User: The target is a bacterial response regulatory domain-containing protein.

Target sequence: MAASTKKILLVEDDRFLRRACEASLRQRGFTVVPAMDGEEGLRLARSETPDLILLDLLMPRLPGIEVLRALKADGATKNIPVLVLSNSSREQDVAEVMELGAVDYWVKANLSLKELSERVVRLLGG

Starting minibinder: QRERELRAMERALREFEEFLRANPERFGGRLTEEQYEEFRRIVLYFAIQEVRRVPDDELDRRFDRLEQENPGFIEAYVQFRVFARELARRLQ

In silico complex, binder last:
Amino acid sequence: MAASTKKILLVEDDRFLRRACEASLRQRGFTVVPAMDGEEGLRLARSETPDLILLDLLMPRLPGIEVLRALKADGATKNIPVLVLSNSSREQDVAEVMELGAVDYWVKANLSLKELSERVVRLLGG
Amino acid sequence: QRERELRAMERALREFEEFLRANPERFGGRLTEEQYEEFRRIVLYFAIQEVRRVPDDELDRRFDRLEQENPGFIEAYVQFRVFARELARRLQ
């Protein structure tokens, strides 16, 4: 039926960036569940059981690193792969995120939606 | 406040265009002047919508229409938003 039944939870607080990413991912066949902040992201991760979480670390009120920590501490969500989006390319920052259990770390300055979509397809086995 | 927000967006757009010209490989090669003008026009269109607080469902429809008419625009716009947020962070 649909080319993809894979569901992506997108946690991003910038309204226009979130909507643009949604539009791009939907055009590639993904189902996208948006979350406007970390608390909504945690709630939707449990209720929607997404196949992948795209998590922006740069959110003003709840640091994304704490969202990642909470996702991996909760038995209901710890096995959901998390791809982290961040502005930092420092090895220490990457190592911290990977030690917390993220499956991938993507520096936003290098972001191409085409490349991101291809990476998402690979992560989801498809 | 509205005019201040639009001027800030225009400034961010100029700096983004300078960044693209200095880093042509970031988007698969050099953009033509015509492509820069088209991108600038569309970005300013969305900046006006942001200032007007357009409802989310209307914004979705506008993104869909623009991508249909200008394949690849949404990706360029996302890159601009990422750049503008990083610039704002550095300037504090």

All structures and changes in binding here come from a computational model's assessment of predicted interfaces, not from measurement.

What does p.Glu75Tyr + p.Gln79Trp do in the binder's fourth helix?

Advisor: Neither original residue has a known partner, since the starting design has no reliable placement on the target. The variant is expected to be a weaker binder. Its placement is also uncertain, so contacts cannot explain why.

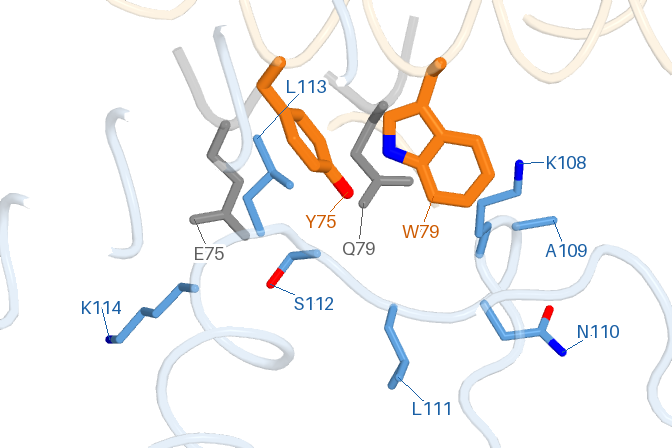
Edits p.Glu75Tyr + p.Gln79Trp with target Lys108 through Lys114, showing old side chains in gray, new ones in orange and target residues in blue. In every panel, a dashed line is a polar contact in that particular model; the text counts only contacts that most of the models share.

User: And p.Asp56Asn, in the third helix?

Advisor: Binder Asp56 likewise has no assignable contacts. Removing its charge leaves predicted binding about the same and the pose unresolved. The starting design remains the running best.

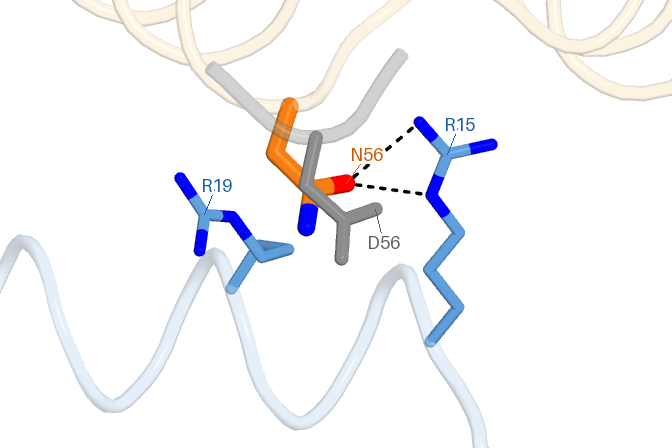
Edit p.Asp56Asn with target Arg15 and Arg19.

User: What about p.Phe63Leu + p.Arg85Ile?

Advisor: These sit in the third and fourth helices, with no established partners. The variant is expected to bind about as well as the start, and still finds no dependable pose.

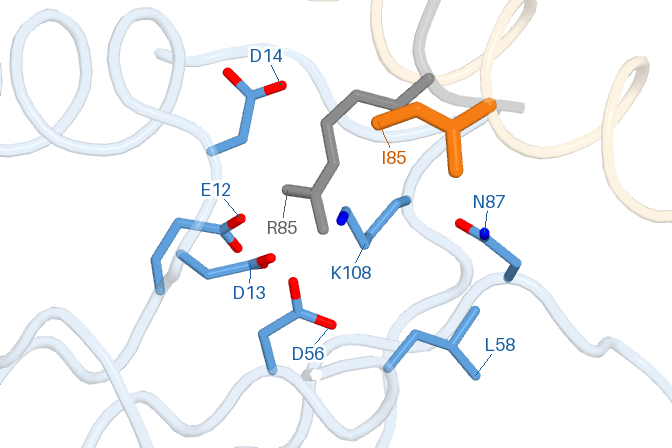
Edit p.Arg85Ile with target Glu12, Asp13, Asp56 and Lys108.

User: How does p.Asp56Gly + p.Leu91Gln fare?

Advisor: Contacts are unknown for both binder Asp56 and Leu91, near the chain's end. This variant is expected to be a stronger binder and becomes the running best. A pose emerges, with the Gly56 backbone hydrogen bonding to target Arg15, while Gln91 makes no lasting contact. Neither edit can be credited alone.

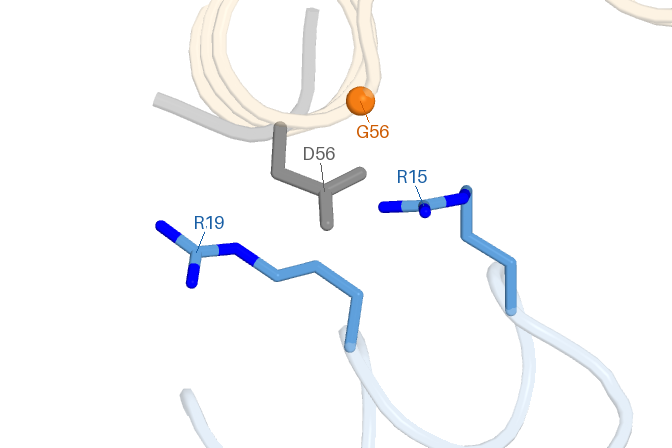
Edit p.Asp56Gly with target Arg15 and Arg19.

User: What comes of adding p.Glu67Met + p.Val82Ile?

Advisor: Glu67, in the third helix, grazes target Ala23, and Val82, in the fourth, rests against target Lys108. A stronger binder is expected, and both edits carry forward. Met67 lies across target Arg19, Ala20 and Ala23, while Ile82 reaches target Ala109 as well as Lys108. Both plausibly bury more nonpolar surface, though their shares cannot be separated.

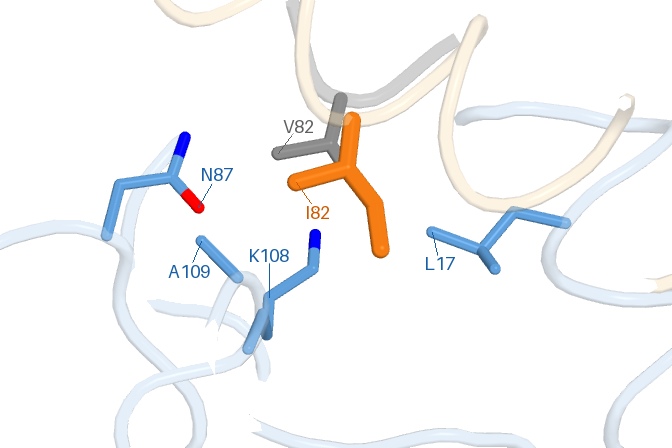
Edit p.Val82Ile with target Lys108 and Ala109.

User: Next is p.Tyr77Trp + p.Gln79Asp.

Advisor: In the fourth helix, Tyr77 leans on target Phe16 and Gln79 hydrogen bonds to the backbone of target Leu111. The pair is expected to make a weaker binder. Trp77 still meets Phe16, but the shorter Asp79 loses its hold. Binder Arg26 also loses its bond to target Ala109, and Met67 leaves target Ala20 and Ala23. Either edit could be unsettling the fit.

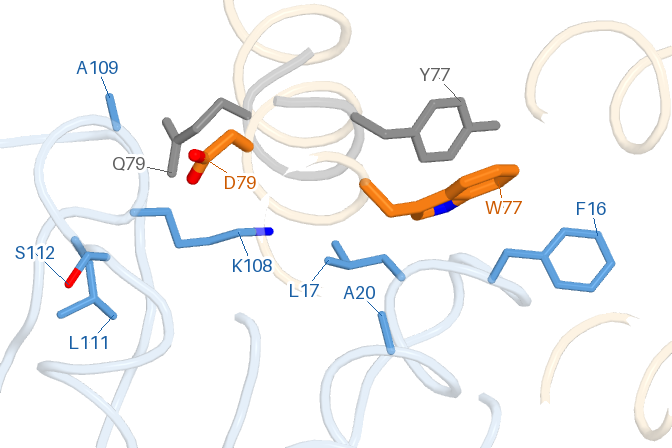
Edits p.Tyr77Trp + p.Gln79Asp with target Phe16 and Leu111.

User: And p.Gln79His on its own?

Advisor: This replaces the glutamine bonded to target Leu111. The variant is expected to be a weaker binder. Yet His79 keeps that bond, adds one to the target Ala109 backbone and packs there too, so the contacts do not explain the decline.

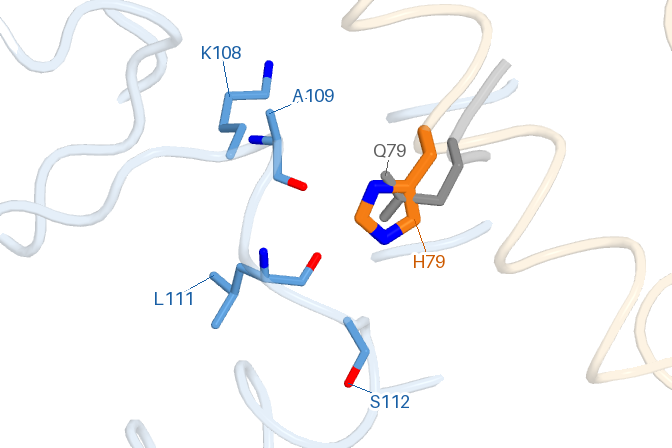
Edit p.Gln79His with target Ala109 and Leu111.

User: What happens with p.Gly56His?

Advisor: Gly56 holds target Arg15 through its backbone. Predicted binding is essentially unchanged, and glycine stays. His56 both hydrogen bonds to and packs against Arg15, suggesting there is room for a side chain but little to gain from this one.

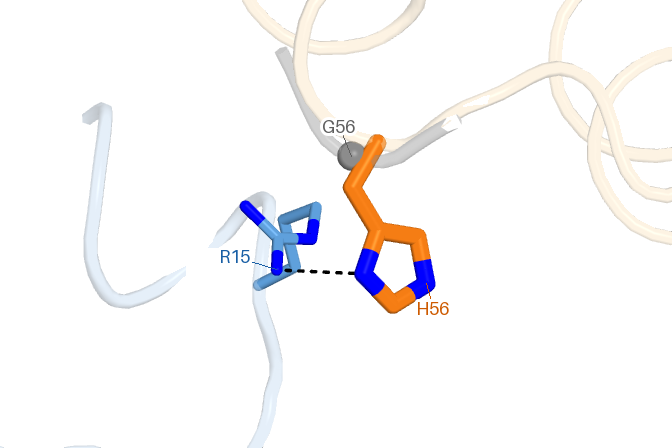
Edit p.Gly56His with target Arg15.

User: How about p.Asp60Glu + p.Glu75Thr?

Advisor: Asp60, in the third helix, forms salt bridges with target Arg15 and Arg19. Glu75 lies against target Ser112 and Leu113 and hydrogen bonds to the backbone of target Leu113 and Lys114. The result is expected to be a far weaker binder. Glu60 keeps only Arg19, Thr75 has no stable contact, and the Gly56 bond to Arg15 disappears. Loosening both sites together probably accounts for the large drop.

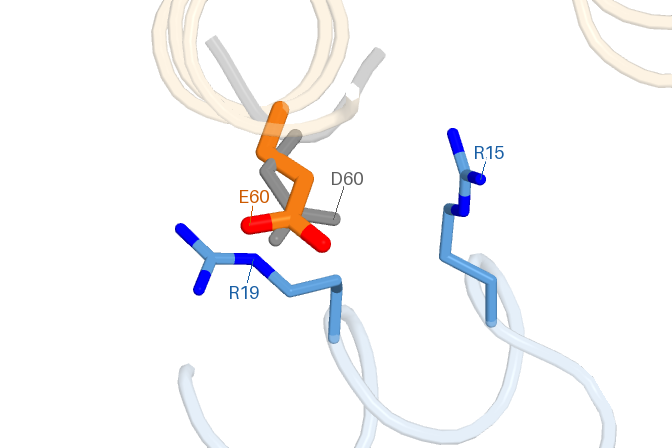
Edit p.Asp60Glu with target Arg15 and Arg19.

User: What does p.Tyr77Phe do?

Advisor: Tyr77 packs against target Phe16, and the edit removes only its hydroxyl. This is expected to be a far stronger binder, making it the running best. Phe77 has the same partner, so the contacts alone do not explain the gain. Possibly the hydroxyl was costly to bury in a nonpolar spot.

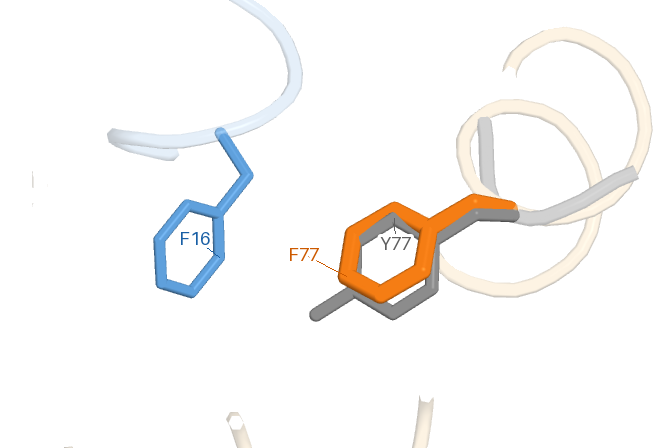
Edit p.Tyr77Phe with target Phe16.

User: And p.Phe77Leu from there?

Advisor: The ring against target Phe16 gives way to a branched side chain. A weaker binder is expected. Leu77 still touches Phe16, but its neighbours rearrange: binder Glu50 and Leu59 leave that ring, Met67 joins it, and Phe63 trades target Arg19 for Arg15. A flat phenyl ring probably fills the space better.

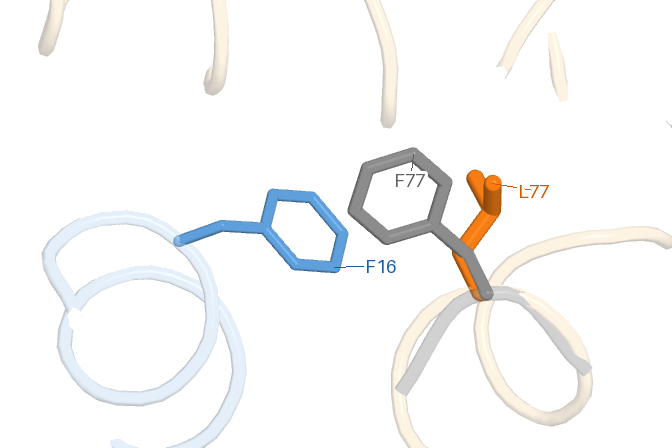
Edit p.Phe77Leu with target Phe16.

User: What about p.Arg89Glu?

Advisor: Arg89, late in the fourth helix, has no consistent target partner. Reversing its charge makes no real difference to predicted binding, and the edit is not kept. Glu89 merely brushes target Leu58 and Asn87, as fits a peripheral position.

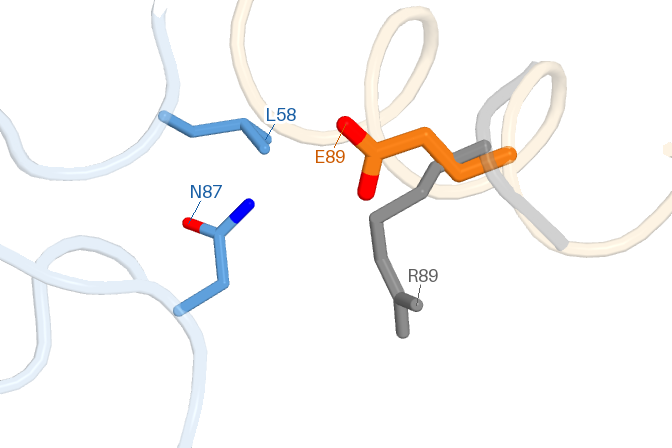
Edit p.Arg89Glu with target Leu58 and Asn87.

User: Then p.Glu50Ala + p.Phe63Arg?

Advisor: Glu50, in the second helix, touches target Phe16, and Phe63 covers target Phe16, Arg19 and Ala20. This variant is expected to be a far weaker binder, and its pose becomes uncertain. Alanine offers less packing surface, and arginine would bring positive charge into a nonpolar patch beside Arg19. Either could contribute.

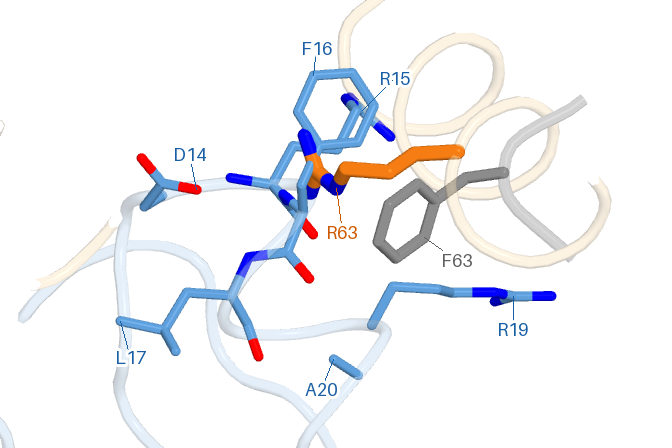
Edit p.Phe63Arg, laid onto the earlier design's pose, with target Phe16, Arg19 and Ala20.

User: How does p.Arg26Met + p.Met67Trp turn out?

Advisor: Arg26, in a binder loop, hydrogen bonds to the target Ala109 backbone, and Met67 spans target Arg19, Ala20 and Ala23. A far weaker binder is expected. Met26 cannot supply that bond. Trp67 keeps the alanines and reaches target Ser24 and Leu113, but leaves Arg19. Binder Asp60 loses its Arg19 salt bridge and Val78 loses target Leu17. The bulky ring may displace its neighbours, compounding the lost loop contact.

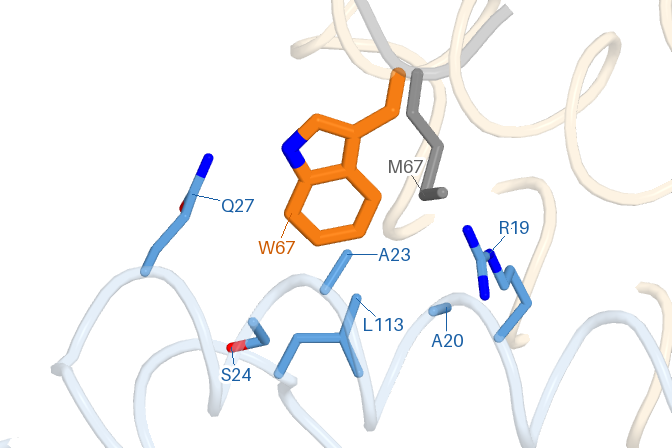
Edit p.Met67Trp with target Arg19, Ala20, Ala23, Ser24 and Leu113.

User: And p.Glu50Gln + p.Ile74Leu?

Advisor: Glu50 sits against target Phe16, while Ile74, in the fourth helix, only skims target Ala20 and Leu113. Together the edits are expected to give a weaker binder. Gln50 keeps Phe16 and Leu74 packs more fully, but Asp60 loses its bridge to target Arg19, and Met67 slips off Arg19 and Ala20. Gains along the fourth helix may come at the third's expense.

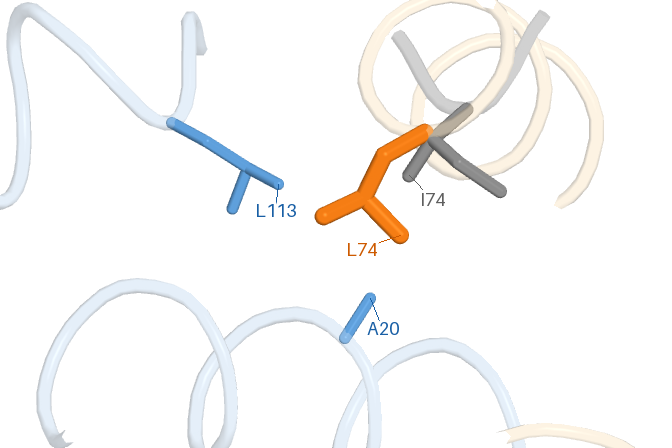
Edit p.Ile74Leu with target Ala20 and Leu113.

User: What does p.Gln79Tyr bring?

Advisor: Gln79 supplies the hydrogen bond to the target Leu111 backbone. With tyrosine, the design is expected to be a weaker binder. Tyr79 packs against target Ala109 without that bond, and Val78 loses target Leu113, though Ile82 gains target Leu17. Since histidine kept the bond and also fell short, glutamine's slim, flexible shape may matter too.

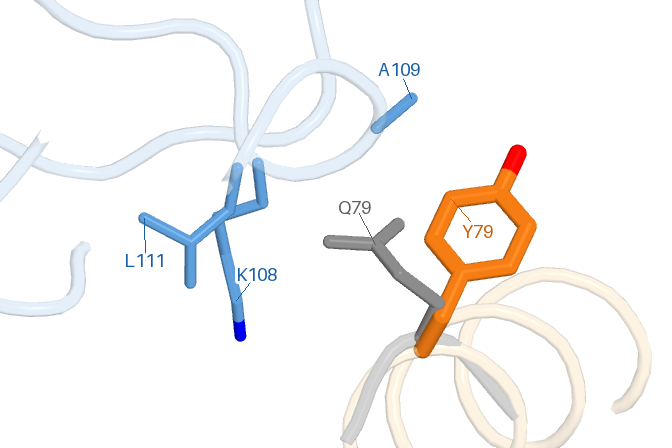
Edit p.Gln79Tyr with target Ala109 and Leu111.

User: What about p.Arg85Val?

Advisor: Arg85 forms salt bridges with the target's Glu12, Asp13 and Asp56 and hydrogen bonds to its Leu58 backbone, while lying near its positively charged Lys108. The variant is expected to be an equally good binder, and arginine stays. Val85 makes no persistent contact. Perhaps repulsion from Lys108 and the cost of stripping water from charges cancel what those bridges offer.

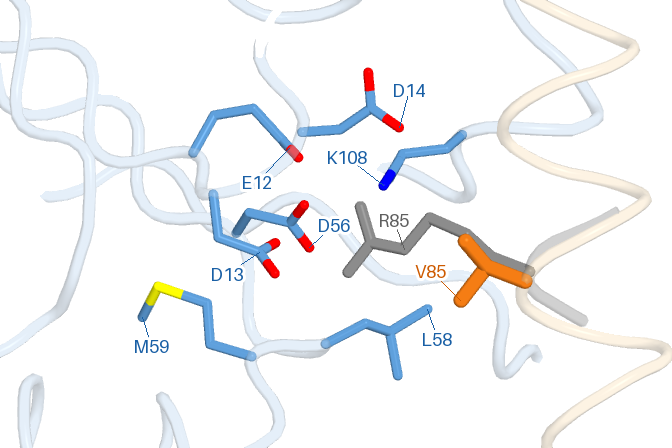
Edit p.Arg85Val with target Glu12, Asp13, Asp56, Leu58 and Lys108.

User: And p.Arg11Glu?

Advisor: Arg11, in the first helix, does not engage the target. Predicted binding holds level, so the running best stands. Glu11 has no partner either, probably being too distant for its charge to matter.

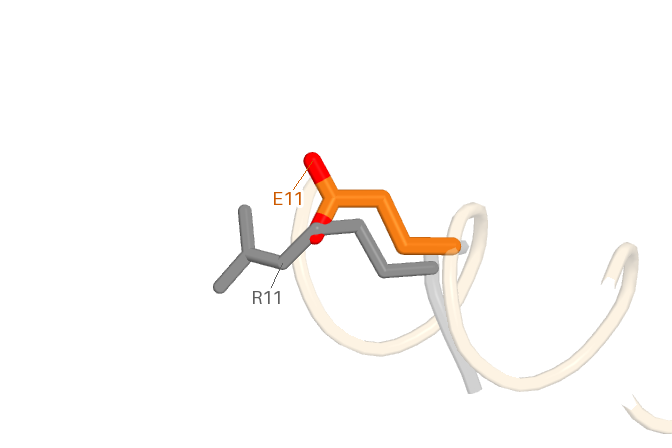
Edit p.Arg11Glu, with no target residue close enough to draw.

User: How does p.Glu50Phe + p.Ile74Val fare?

Advisor: Glu50 contacts target Phe16, and Ile74 lightly touches target Ala20 and Leu113. This one is expected to be a weaker binder. Phe50 makes no steady contact, Val74 only grazes Leu113, and binder Leu59 leaves Phe16. Arg81 and Ile82 gain target Leu17, but that apparently fails to offset the thinner packing around Phe16.

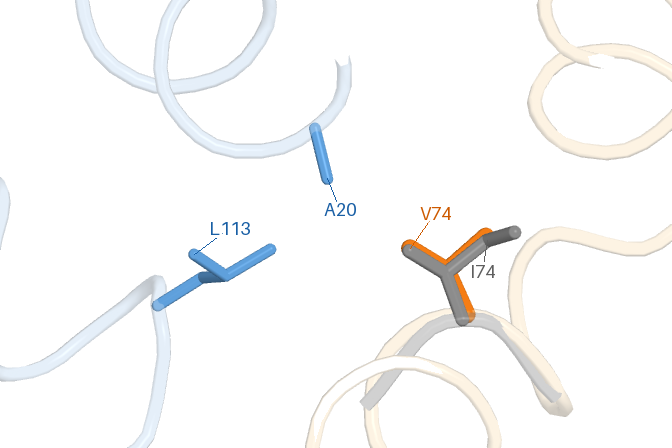
Edit p.Ile74Val with target Ala20 and Leu113.

User: Which design is best overall, and what does this target want?

Advisor: The best carries p.Asp56Gly + p.Glu67Met + p.Tyr77Phe + p.Val82Ile + p.Leu91Gln. It has a confidently predicted interface and is expected to be a far stronger binder than the start.

Its sequence: QRERELRAMERALREFEEFLRANPERFGGRLTEEQYEEFRRIVLYFAIQEVRRVPGDELDRRFDRLMQENPGFIEAFVQFRIFARELARRQQ

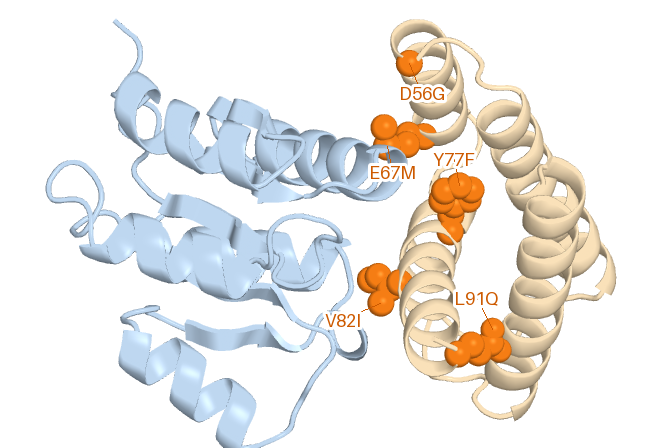
The final complex, with the target pale blue, the binder pale orange and side chains that differ from the start as orange spheres.

The predictions favor close packing around target Phe16, supplied by binder Phe46, Glu50, Leu59, Phe63, Phe77 and Arg81. Position 77 gives the clearest lesson: phenylalanine does better than tyrosine or leucine. Nearby, moderately sized nonpolar side chains suit the surface, with Met67 over target Ala20 and Ala23, Val78 on target Leu17 and Leu113, and Ile82 at target Lys108 and Ala109.

Around that core, the favored design places acidic Asp60 and Asp64 against the target's arginines, the Gly56 backbone at target Arg15, and Arg81 at target Asp14. Binder Arg26, Glu75 and Gln79 hydrogen bond to the target backbone between Ala109 and Lys114. Binder positions 11, 85 and 89 tolerate the replacements tried.

The predictions argue against rings at position 79. With less certainty, because the edits came in pairs, they also discourage arginine at 63, tryptophan at 67, and disturbing Arg26, Glu50, Asp60, Ile74 or Glu75.